Recognition of a bacterial DUF3820 protein by an antibody Fv

The target was a bacterial protein of the DUF3820 family, or possibly one domain of it: MNPELIRDAINQVMPFGKYAGRRLFHLPEPYLVWFYQQGFPAGKLGEQLALMYEIKLNGLERVVAPLLDAD

Its site comprised a loop and an adjoining helical surface rich in aromatic residues. The binder was an antibody Fv with this starting sequence: VH: EVQLVQSGAEVKKPGSSVKVSCKASGGSISDGDLSWVRQAPGQGLEWMGGIDSLDGTINYAQKFQGRVTITADESTSTAYMELSSLRSEDTAVYYCARGSDNHFDADLASWGQGTLVTVSS VL: NFMLTQPHSVSESPGKTVTISCTRSSGSIGYNGIYWYQQRPGSAPTTVIYRNTNRASGVPDRFSGSIDSSSNSASLTISGLKTEDEADYYCQSYDSSLLAAVFGGGTKLTVL

Predicted complex (target, then binder):
């Protein structure tokens, strides 16, 4: 897994919806599950949401957390 | 479609507390975000607090922090709002509302009928 | 956090068109969704527009919602005004950091 792709995904700011304004790392897991069930958006954001879904599904939050940008 | 039925009107004295109930039928109280919203006579809608359906966090508007307590009992599908240290300014209709049961919308899709609370000496 | 600002009142004649604005103070309009409610005297609010532009079920097509990024505002437009449209209208959005609904101050629509 490319570390730059992980860094970009977890720091991406959600651009729409109820949780717009949060970094993808901080989205609730049930929200990512909902996207998985109905389908992720097309394009780069959809790929980033899918990566964040896999991170949470596999319990890898602690492993990737050091890549979060400072608030 | 969920229906929300609230407890009846109340008349209270200053300094006392009120607890309003909101029972869901045709759906669960926890299937969407729960909100309590009040409306003083001739005034607009004022969000008091709520429960996020995804992470279970209970949040209160700053104005009511320390005076409002929101709870829910999933076994009875009933939510409660308790407001303490009542003042005459707390005279209002109190609504419960539940958001859509999808996870994308941050709306108040279903509303209870409202509960008039009158605070008078 | 942010505020939503609406005009206090608007009025227009039957058959005409009215627009009610809802301006967001910080962050992008429509970012967390804009929802519009109609409230008749003595009744709970009911949804007219959800998710910025979508009409709720049973709402006549003379009601429409729109977003204007340049003014950072949402609008509820009612064409072919009827006397039954006389009500209070609220816009609402959501602050995801506070987990809080945010309402505009409300607009009283008078049809004269």
């Amino acid at each position: 897994m490319n570390p730059e792709l992980i860094r970009d995904a977890i720091n991406q700011v959600m651009p729409f919806g109820k949780y717009a304004g949060r970094r993808l790392f901080h989205l609730p897991e049930p929200y990512l599950v909902w996207f998985y069930q109905q389908g992720f958006p097309a394009g780069k954001l959809g790929e980033q949401l899918a990566l964040m879904y896999e991170i949470k599904l596999n319990g890898l939050e602690r492993v990737v957390a050091p890549l979060l940008d400072a608030d | 479609e969920v229906q929300l039925v609230q407890s009846g009107a109340e008349v209270k004295k200053p300094g006392s507390s009120v607890k309003v109930s909101c029972k869901a039928s045709g759906g669960s109280i926890s299937d969407g975000d729960l909100s309590w919203v009040r409306q003083a006579p001739g005034q607009g809608l004022e969000w008091m607090g709520g429960i996020d359906s995804l992470d279970g966090t209970i949040n209160y508007a700053q104005k009511f922090q320390g005076r409002v307590t929101i709870t829910a009992d999933e076994s009875t599908s009933t939510a409660y709002m308790e407001l303490s240290s009542l003042r005459s300014e707390d005279t209002a209709v109190y609504y419960c509302a539940r958001g859509s049961d999808n996870h994308f919308d941050a709306d108040l899709a279903s509303w209870g009928q409202g509960t008039l609370v009158t605070v008078s000496s | 956090n942010f505020m939503l600002t609406q005009p206090h009142s608007v009025s227009e004649s039957p058959g005409k068109t009215v627009t009610i604005s809802c301006t967001r103070s910080s962050g992008s309009i429509g970012y967390n969704g804009i929802y519009w409610y109609q409230q008749r005297p003595g009744s709970a609010p009911t949804t007219v527009i959800y998710r910025n532009t979508n009409r709720a079920s049973g709402v006549p097509d003379r009601f429409s919602g729109s977003i204007d990024s340049s003014s950072n505002s949402a609008s509820l437009t009612i064409s072919g005004l009827k006397t039954e449209d006389e009500a209070d209208y609220y816009c609402q959005s959501y602050d995801s950091s506070l987990l809080a609904a945010v309402f505009g101050g409300g607009t009283k629509l008078t049809v004269l």

Residues are numbered sequentially along each chain. All structures and outcomes were computed predictions, and none was tested experimentally.

At the outset, target Lys18 formed salt bridges with heavy-chain Asp33 and Asp52. Heavy-chain Leu54, His103 and Phe104 lay against the aromatic surface, while light-chain Tyr31, Asn32 and Ser96 hydrogen-bonded to the target loop. Each variant was made from, and compared with, the current lead, initially the starting design.

1. Light-chain N32E, in CDR-L1, left predicted binding essentially unchanged and was not kept. The asparagine had hydrogen-bonded to the backbone of target Lys18 and Ala20, whereas glutamate, whose charged side chain cannot donate a hydrogen bond, only rested against Ala20. Light-chain Tyr31 also lost its contact with that alanine.

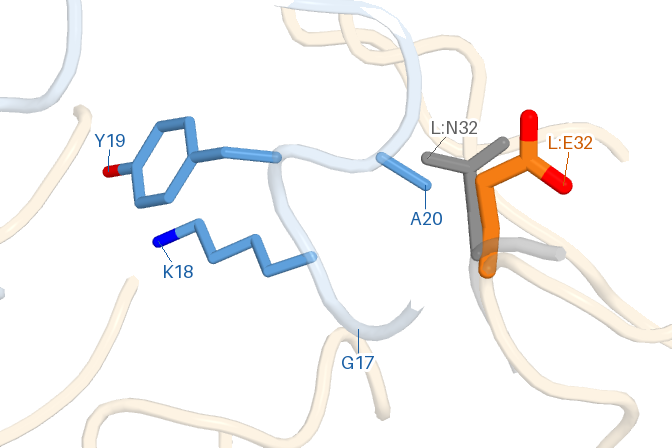
Light-chain N32E beside target Gly17 to Ala20, with the old side chain in gray, the new one in orange and target residues in blue. Dashes in these pictures mark polar contacts in a single prediction; only those that persist from model to model count as bonds in the text.

2. With light-chain N32S, predicted binding was again about the same, and the starting design remained the current lead. The shorter serine only grazed target Gly17, Lys18 and Ala20. Both replacements had given up the asparagine's hydrogen bonds without evident cost, suggesting that those bonds contributed little.

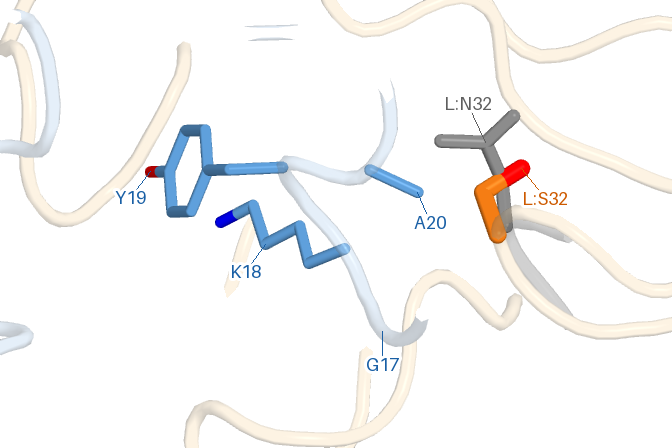
Light-chain N32S beside target Gly17 to Ala20.

3. Heavy-chain H103P, in CDR-H3, improved predicted binding, and this variant became the current lead. Like histidine, proline lay against target Tyr31 and Trp34. Elsewhere, heavy-chain Asp52 gained packing against target Tyr19, and heavy-chain Asp55 formed a salt bridge with target Arg22. Proline pairs well with aromatic rings and restricts its own backbone, so it may have both suited this surface and steadied the loop.

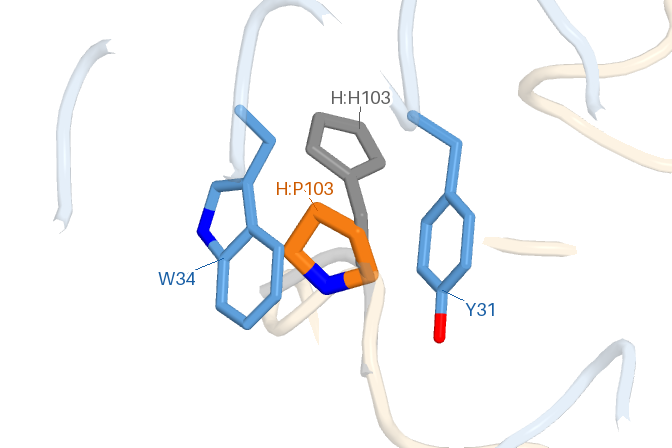
Heavy-chain H103P with target Tyr31 and Trp34.

4. Light-chain L99M, in CDR-L3, made no appreciable difference to predicted binding, and leucine was retained. Leucine had scarcely reached target Tyr19 and Arg22, while the flexible methionine settled against Arg22. Heavy-chain Asp55 gained contact with target Pro28, but light-chain Tyr31 lost its backbone hydrogen bond to target Gly17, so gains and losses may have cancelled.

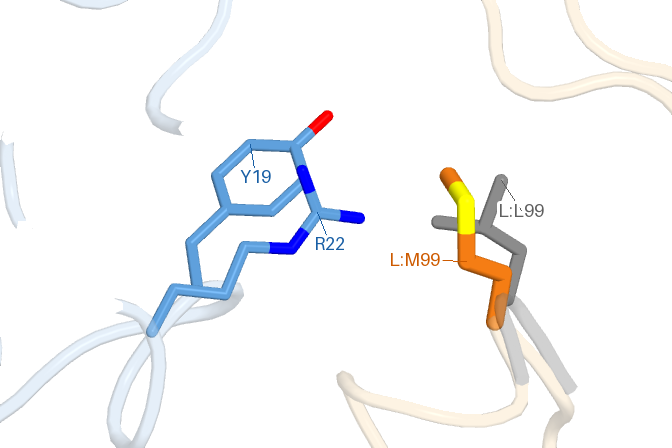
Light-chain L99M with target Tyr19 and Arg22.

5. Light-chain S96F, also in CDR-L3, greatly reduced predicted binding. Serine had fitted against target Tyr19, hydrogen-bonding to the backbone of target Ala20 and, through its own backbone, to target Arg22. Phenylalanine touched the whole stretch from Tyr19 to Arg22 but made neither bond. Broader nonpolar contact was apparently a poor exchange for a close polar fit.

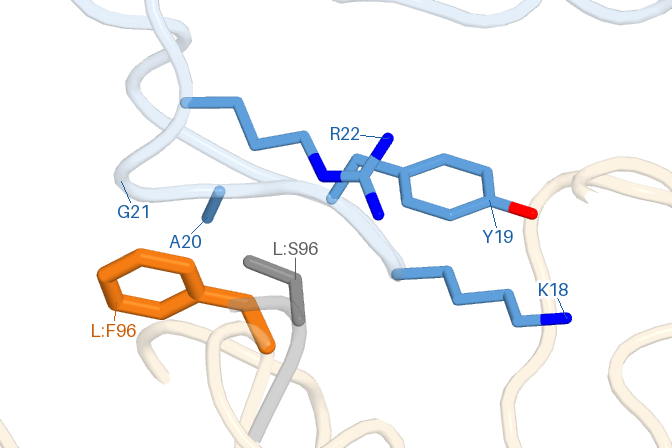
Light-chain S96F beside target Lys18 to Arg22.

6. Light-chain S96D also brought a large reduction in predicted binding, so serine stayed. Aspartate traded the serine's contacts for a salt bridge with target Arg22. Heavy-chain Phe104 and light-chain Asn32 lost their hydrogen bonds to the backbone of target Lys18, and Phe104 also parted from target Gly17. The new charge pair seemed unable to offset a disturbed fit along the loop.

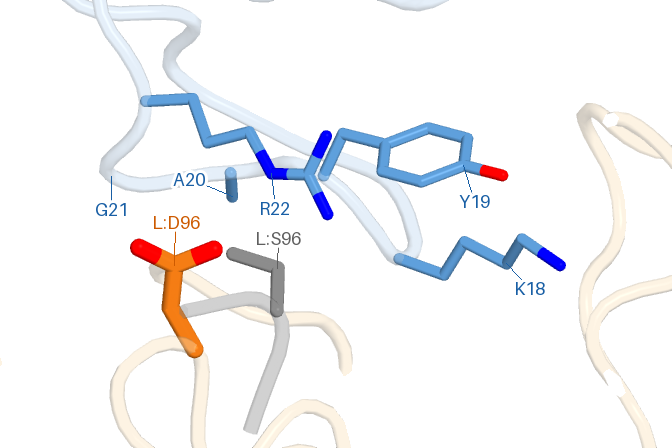
Light-chain S96D beside target Lys18 to Arg22.

7. With heavy-chain N102W, in CDR-H3, predicted binding was sharply reduced, and the variant was set aside. Asparagine had only brushed target Trp34, whereas the new tryptophan packed against it, and no other contact was lost. The contacts therefore did not explain the result.

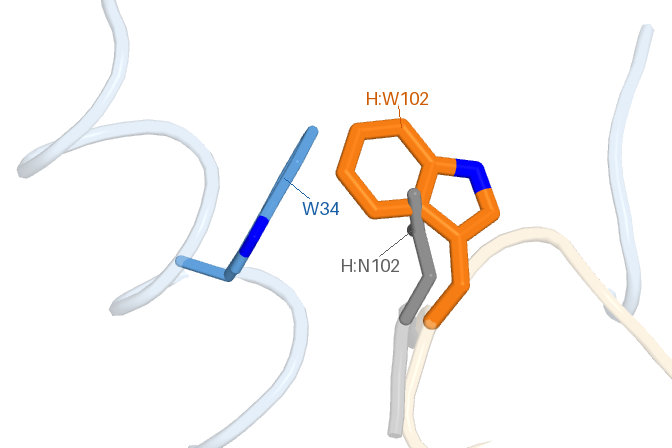
Heavy-chain N102W with target Trp34.

8. Light-chain L99W reduced predicted binding and was not kept. Where leucine had lain at the fringe of target Tyr19 and Arg22, tryptophan pressed against target Lys18. Light-chain Tyr31 gained a hydrogen bond to the backbone of target Gly21, but heavy-chain Phe104 and light-chain Asn32 lost theirs to the Lys18 backbone, and Phe104 no longer met target Gly17. The bulky ring probably shifted the target loop in its seat.

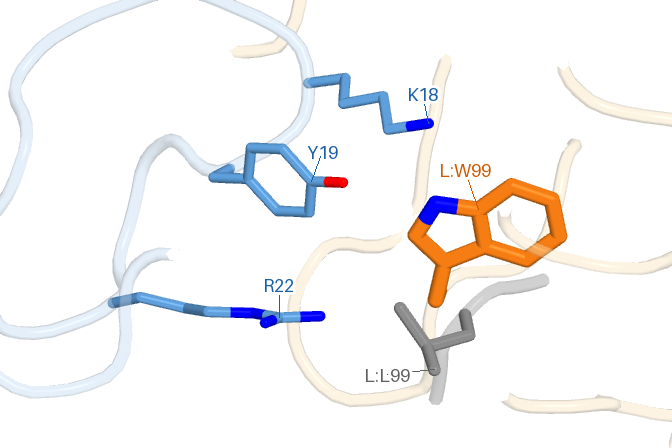
Light-chain L99W with target Lys18, Tyr19 and Arg22.

9. Heavy-chain D55E, in CDR-H2, improved predicted binding and joined H103P in the current lead. Glutamate preserved the salt bridge with target Arg22 and added packing against target Pro28. Its extra methylene group may have let the carboxylate reach the arginine in a more comfortable geometry.

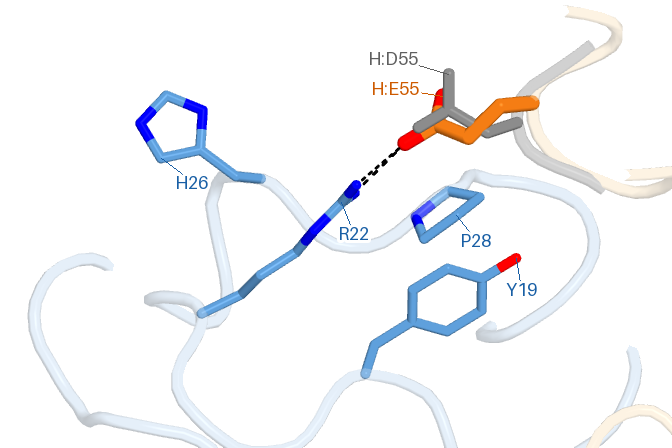
Heavy-chain D55E with target Tyr19, Arg22, His26 and Pro28.

10. In the light-chain N32W variant, predicted binding was reduced, and asparagine was retained. Tryptophan lay against target Ala20 without the asparagine's hydrogen bonds, much as glutamate had done harmlessly. Here, however, heavy-chain Phe104 lost its backbone bond to target Lys18, heavy-chain Ala106 parted from that lysine, and light-chain Tyr31 parted from target Pro15. Despite new packing elsewhere against target Tyr19, Ala20 and Trp34, disruption by the large ring seemed the likely cause.

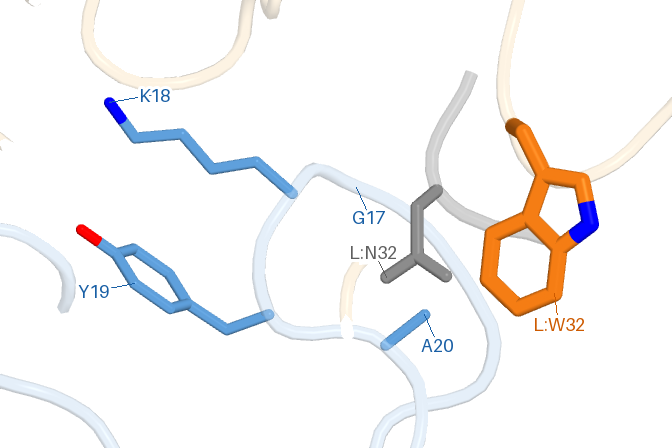
Light-chain N32W beside target Gly17 to Ala20.

11. Light-chain L99S gave improved predicted binding and was carried forward in the current lead. Serine replaced the leucine's marginal contacts with a hydrogen bond to target Arg22, although light-chain Tyr31 lost contact with target Gly21. Taken with the methionine and tryptophan variants, this suggested that a small polar group served the position better than nonpolar bulk.

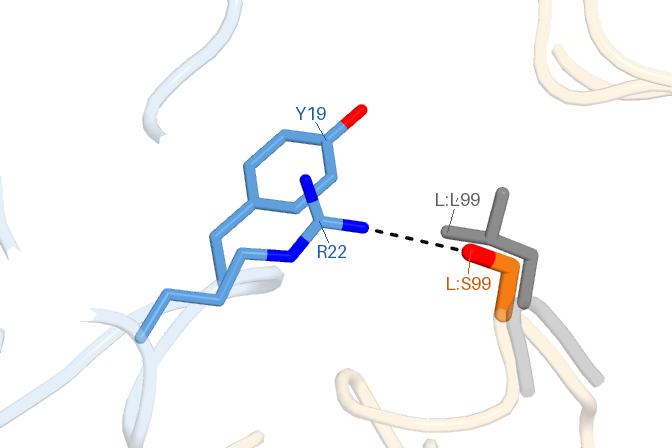
Light-chain L99S with target Tyr19 and Arg22.

12. Heavy-chain E55D, a return to the starting residue, reduced predicted binding, so glutamate stayed. This time both acids paired with target Arg22 and touched target Pro28, and light-chain Tyr31 regained contact with target Gly21. The preference for glutamate over aspartate thus held in both directions, but contact with Pro28 could not by itself account for it.

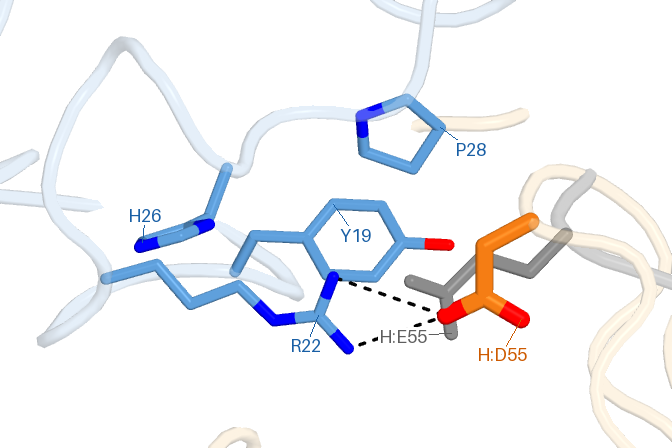
Heavy-chain E55D with target Tyr19, Arg22, His26 and Pro28.

13. Heavy-chain L54F, in CDR-H2, greatly reduced predicted binding and was discarded. Both side chains sat among target Tyr19, Pro28, Pro30 and Tyr31. The backbone of heavy-chain Pro103 gained a hydrogen bond to target Tyr31, but backbone bonds were lost between heavy-chain Phe104 and target Lys18, and between light-chain Tyr31 and target Gly17. The larger, flat ring may have fitted this patch less well than branched leucine.

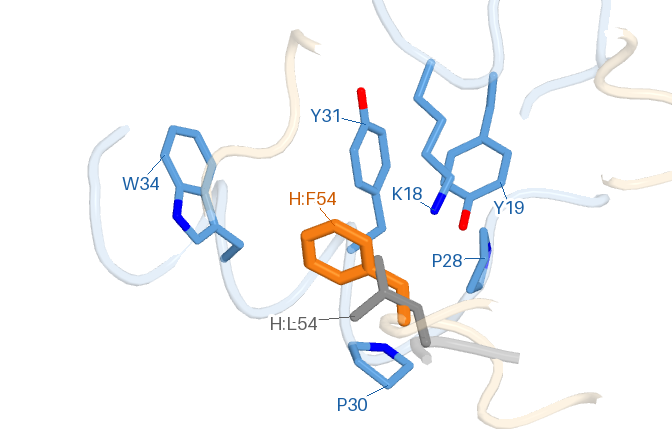
Heavy-chain L54F with target Lys18, Tyr19, Pro28, Pro30, Tyr31 and Trp34.

14. After heavy-chain E55A, predicted binding was essentially unchanged, and the current lead kept its glutamate. Alanine still touched target Pro28 but could not pair with target Arg22, so the salt bridge appeared dispensable. One reading consistent with all three residues was that the cost of stripping water from a carboxylate was just repaid in glutamate and not repaid in the shorter aspartate.

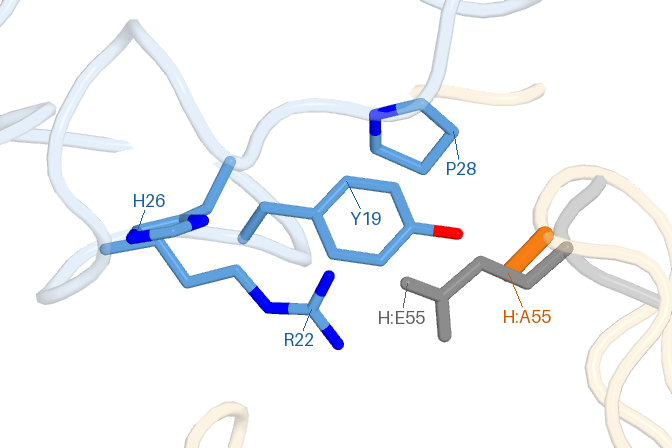
Heavy-chain E55A with target Tyr19, Arg22, His26 and Pro28.

15. Heavy-chain L54Y left predicted binding much reduced, and leucine was retained. Tyrosine met the same target residues as leucine, and the backbone bonds lost with phenylalanine survived, so the contacts offered no explanation. The shared outcome of the two aromatic substitutions pointed instead to side-chain size or shape.

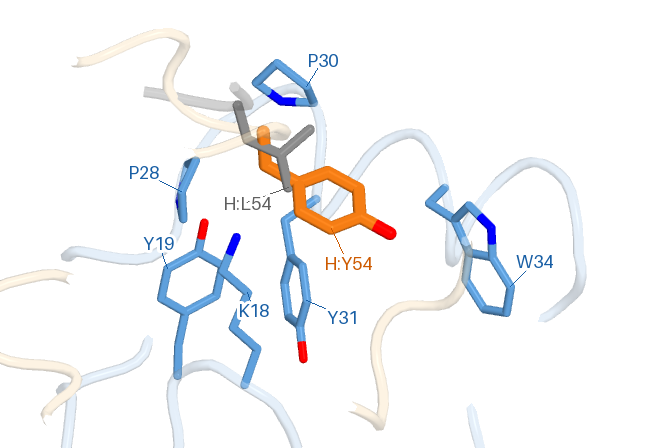
Heavy-chain L54Y with target Lys18, Tyr19, Pro28, Pro30, Tyr31 and Trp34.

16. Heavy-chain D33W, in CDR-H1, reduced predicted binding and was not adopted. The salt bridge with target Lys18 gave way to a glancing contact. Some packing was gained at target Tyr19 and Gly21, but heavy-chain Leu54 parted from target Tyr31, and light-chain Tyr31 lost its backbone bond to target Gly17. The missing charge and the added bulk could both have contributed.

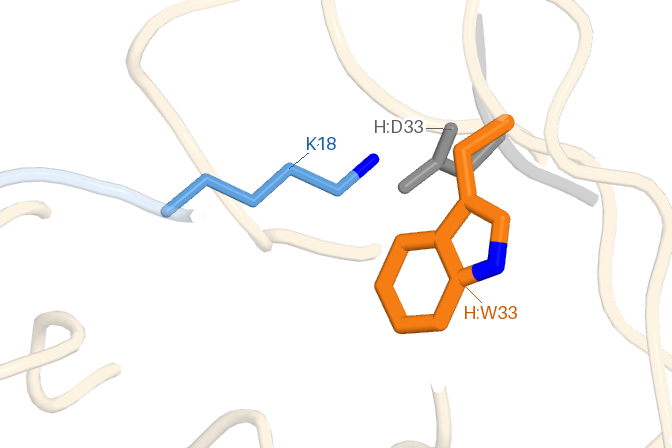
Heavy-chain D33W with target Lys18.

The best design combined heavy-chain H103P and D55E with light-chain L99S. Its predicted binding was greatly improved over the start, and its interface was modelled with confidence. Its sequence was: VH: EVQLVQSGAEVKKPGSSVKVSCKASGGSISDGDLSWVRQAPGQGLEWMGGIDSLEGTINYAQKFQGRVTITADESTSTAYMELSSLRSEDTAVYYCARGSDNPFDADLASWGQGTLVTVSS VL: NFMLTQPHSVSESPGKTVTISCTRSSGSIGYNGIYWYQQRPGSAPTTVIYRNTNRASGVPDRFSGSIDSSSNSASLTISGLKTEDEADYYCQSYDSSLSAAVFGGGTKLTVL

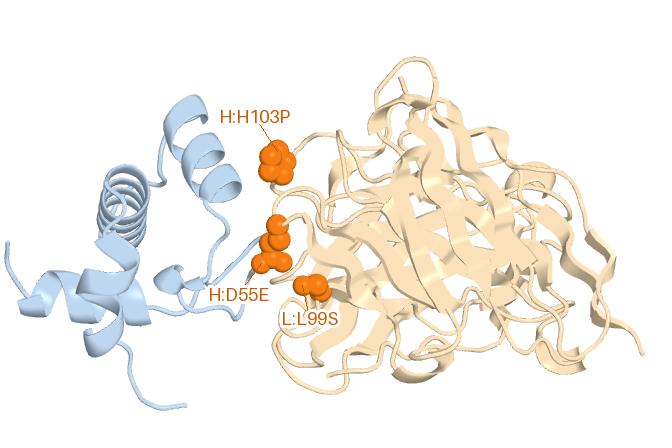
The whole final complex, with the target in pale blue, the binder in pale orange and the side chains that differ from the start as orange spheres.

Overall, the predictions favored a binder that closely followed the target loop from Gly17 to Arg22. Target Lys18 was met by acids at heavy-chain positions 33 and 52 and flanked by heavy-chain Ala106 and light-chain Tyr94. Its backbone was bonded to that of heavy-chain Phe104, and predicted binding was reduced in every variant that lost this bond. Of these binder positions, only 33 was varied directly.

Near target Ala20 and Arg22, small hydrogen-bonding serines were preferred at light-chain positions 96 and 99. The target's aromatic surface was best matched by compact nonpolar residues, leucine at heavy-chain position 54 and proline at 103. Heavy-chain position 55 accepted glutamate or alanine but fared worse with aspartate, and light-chain position 32 tolerated asparagine, serine or glutamate.

The predictions disfavored aspartate at light-chain position 96 and large aromatic replacements wherever they were tried: heavy-chain positions 33, 54 and 102, and light-chain positions 32, 96 and 99. At this site, they favored side chains of modest size that fitted the existing surface over bulk that merely added contact.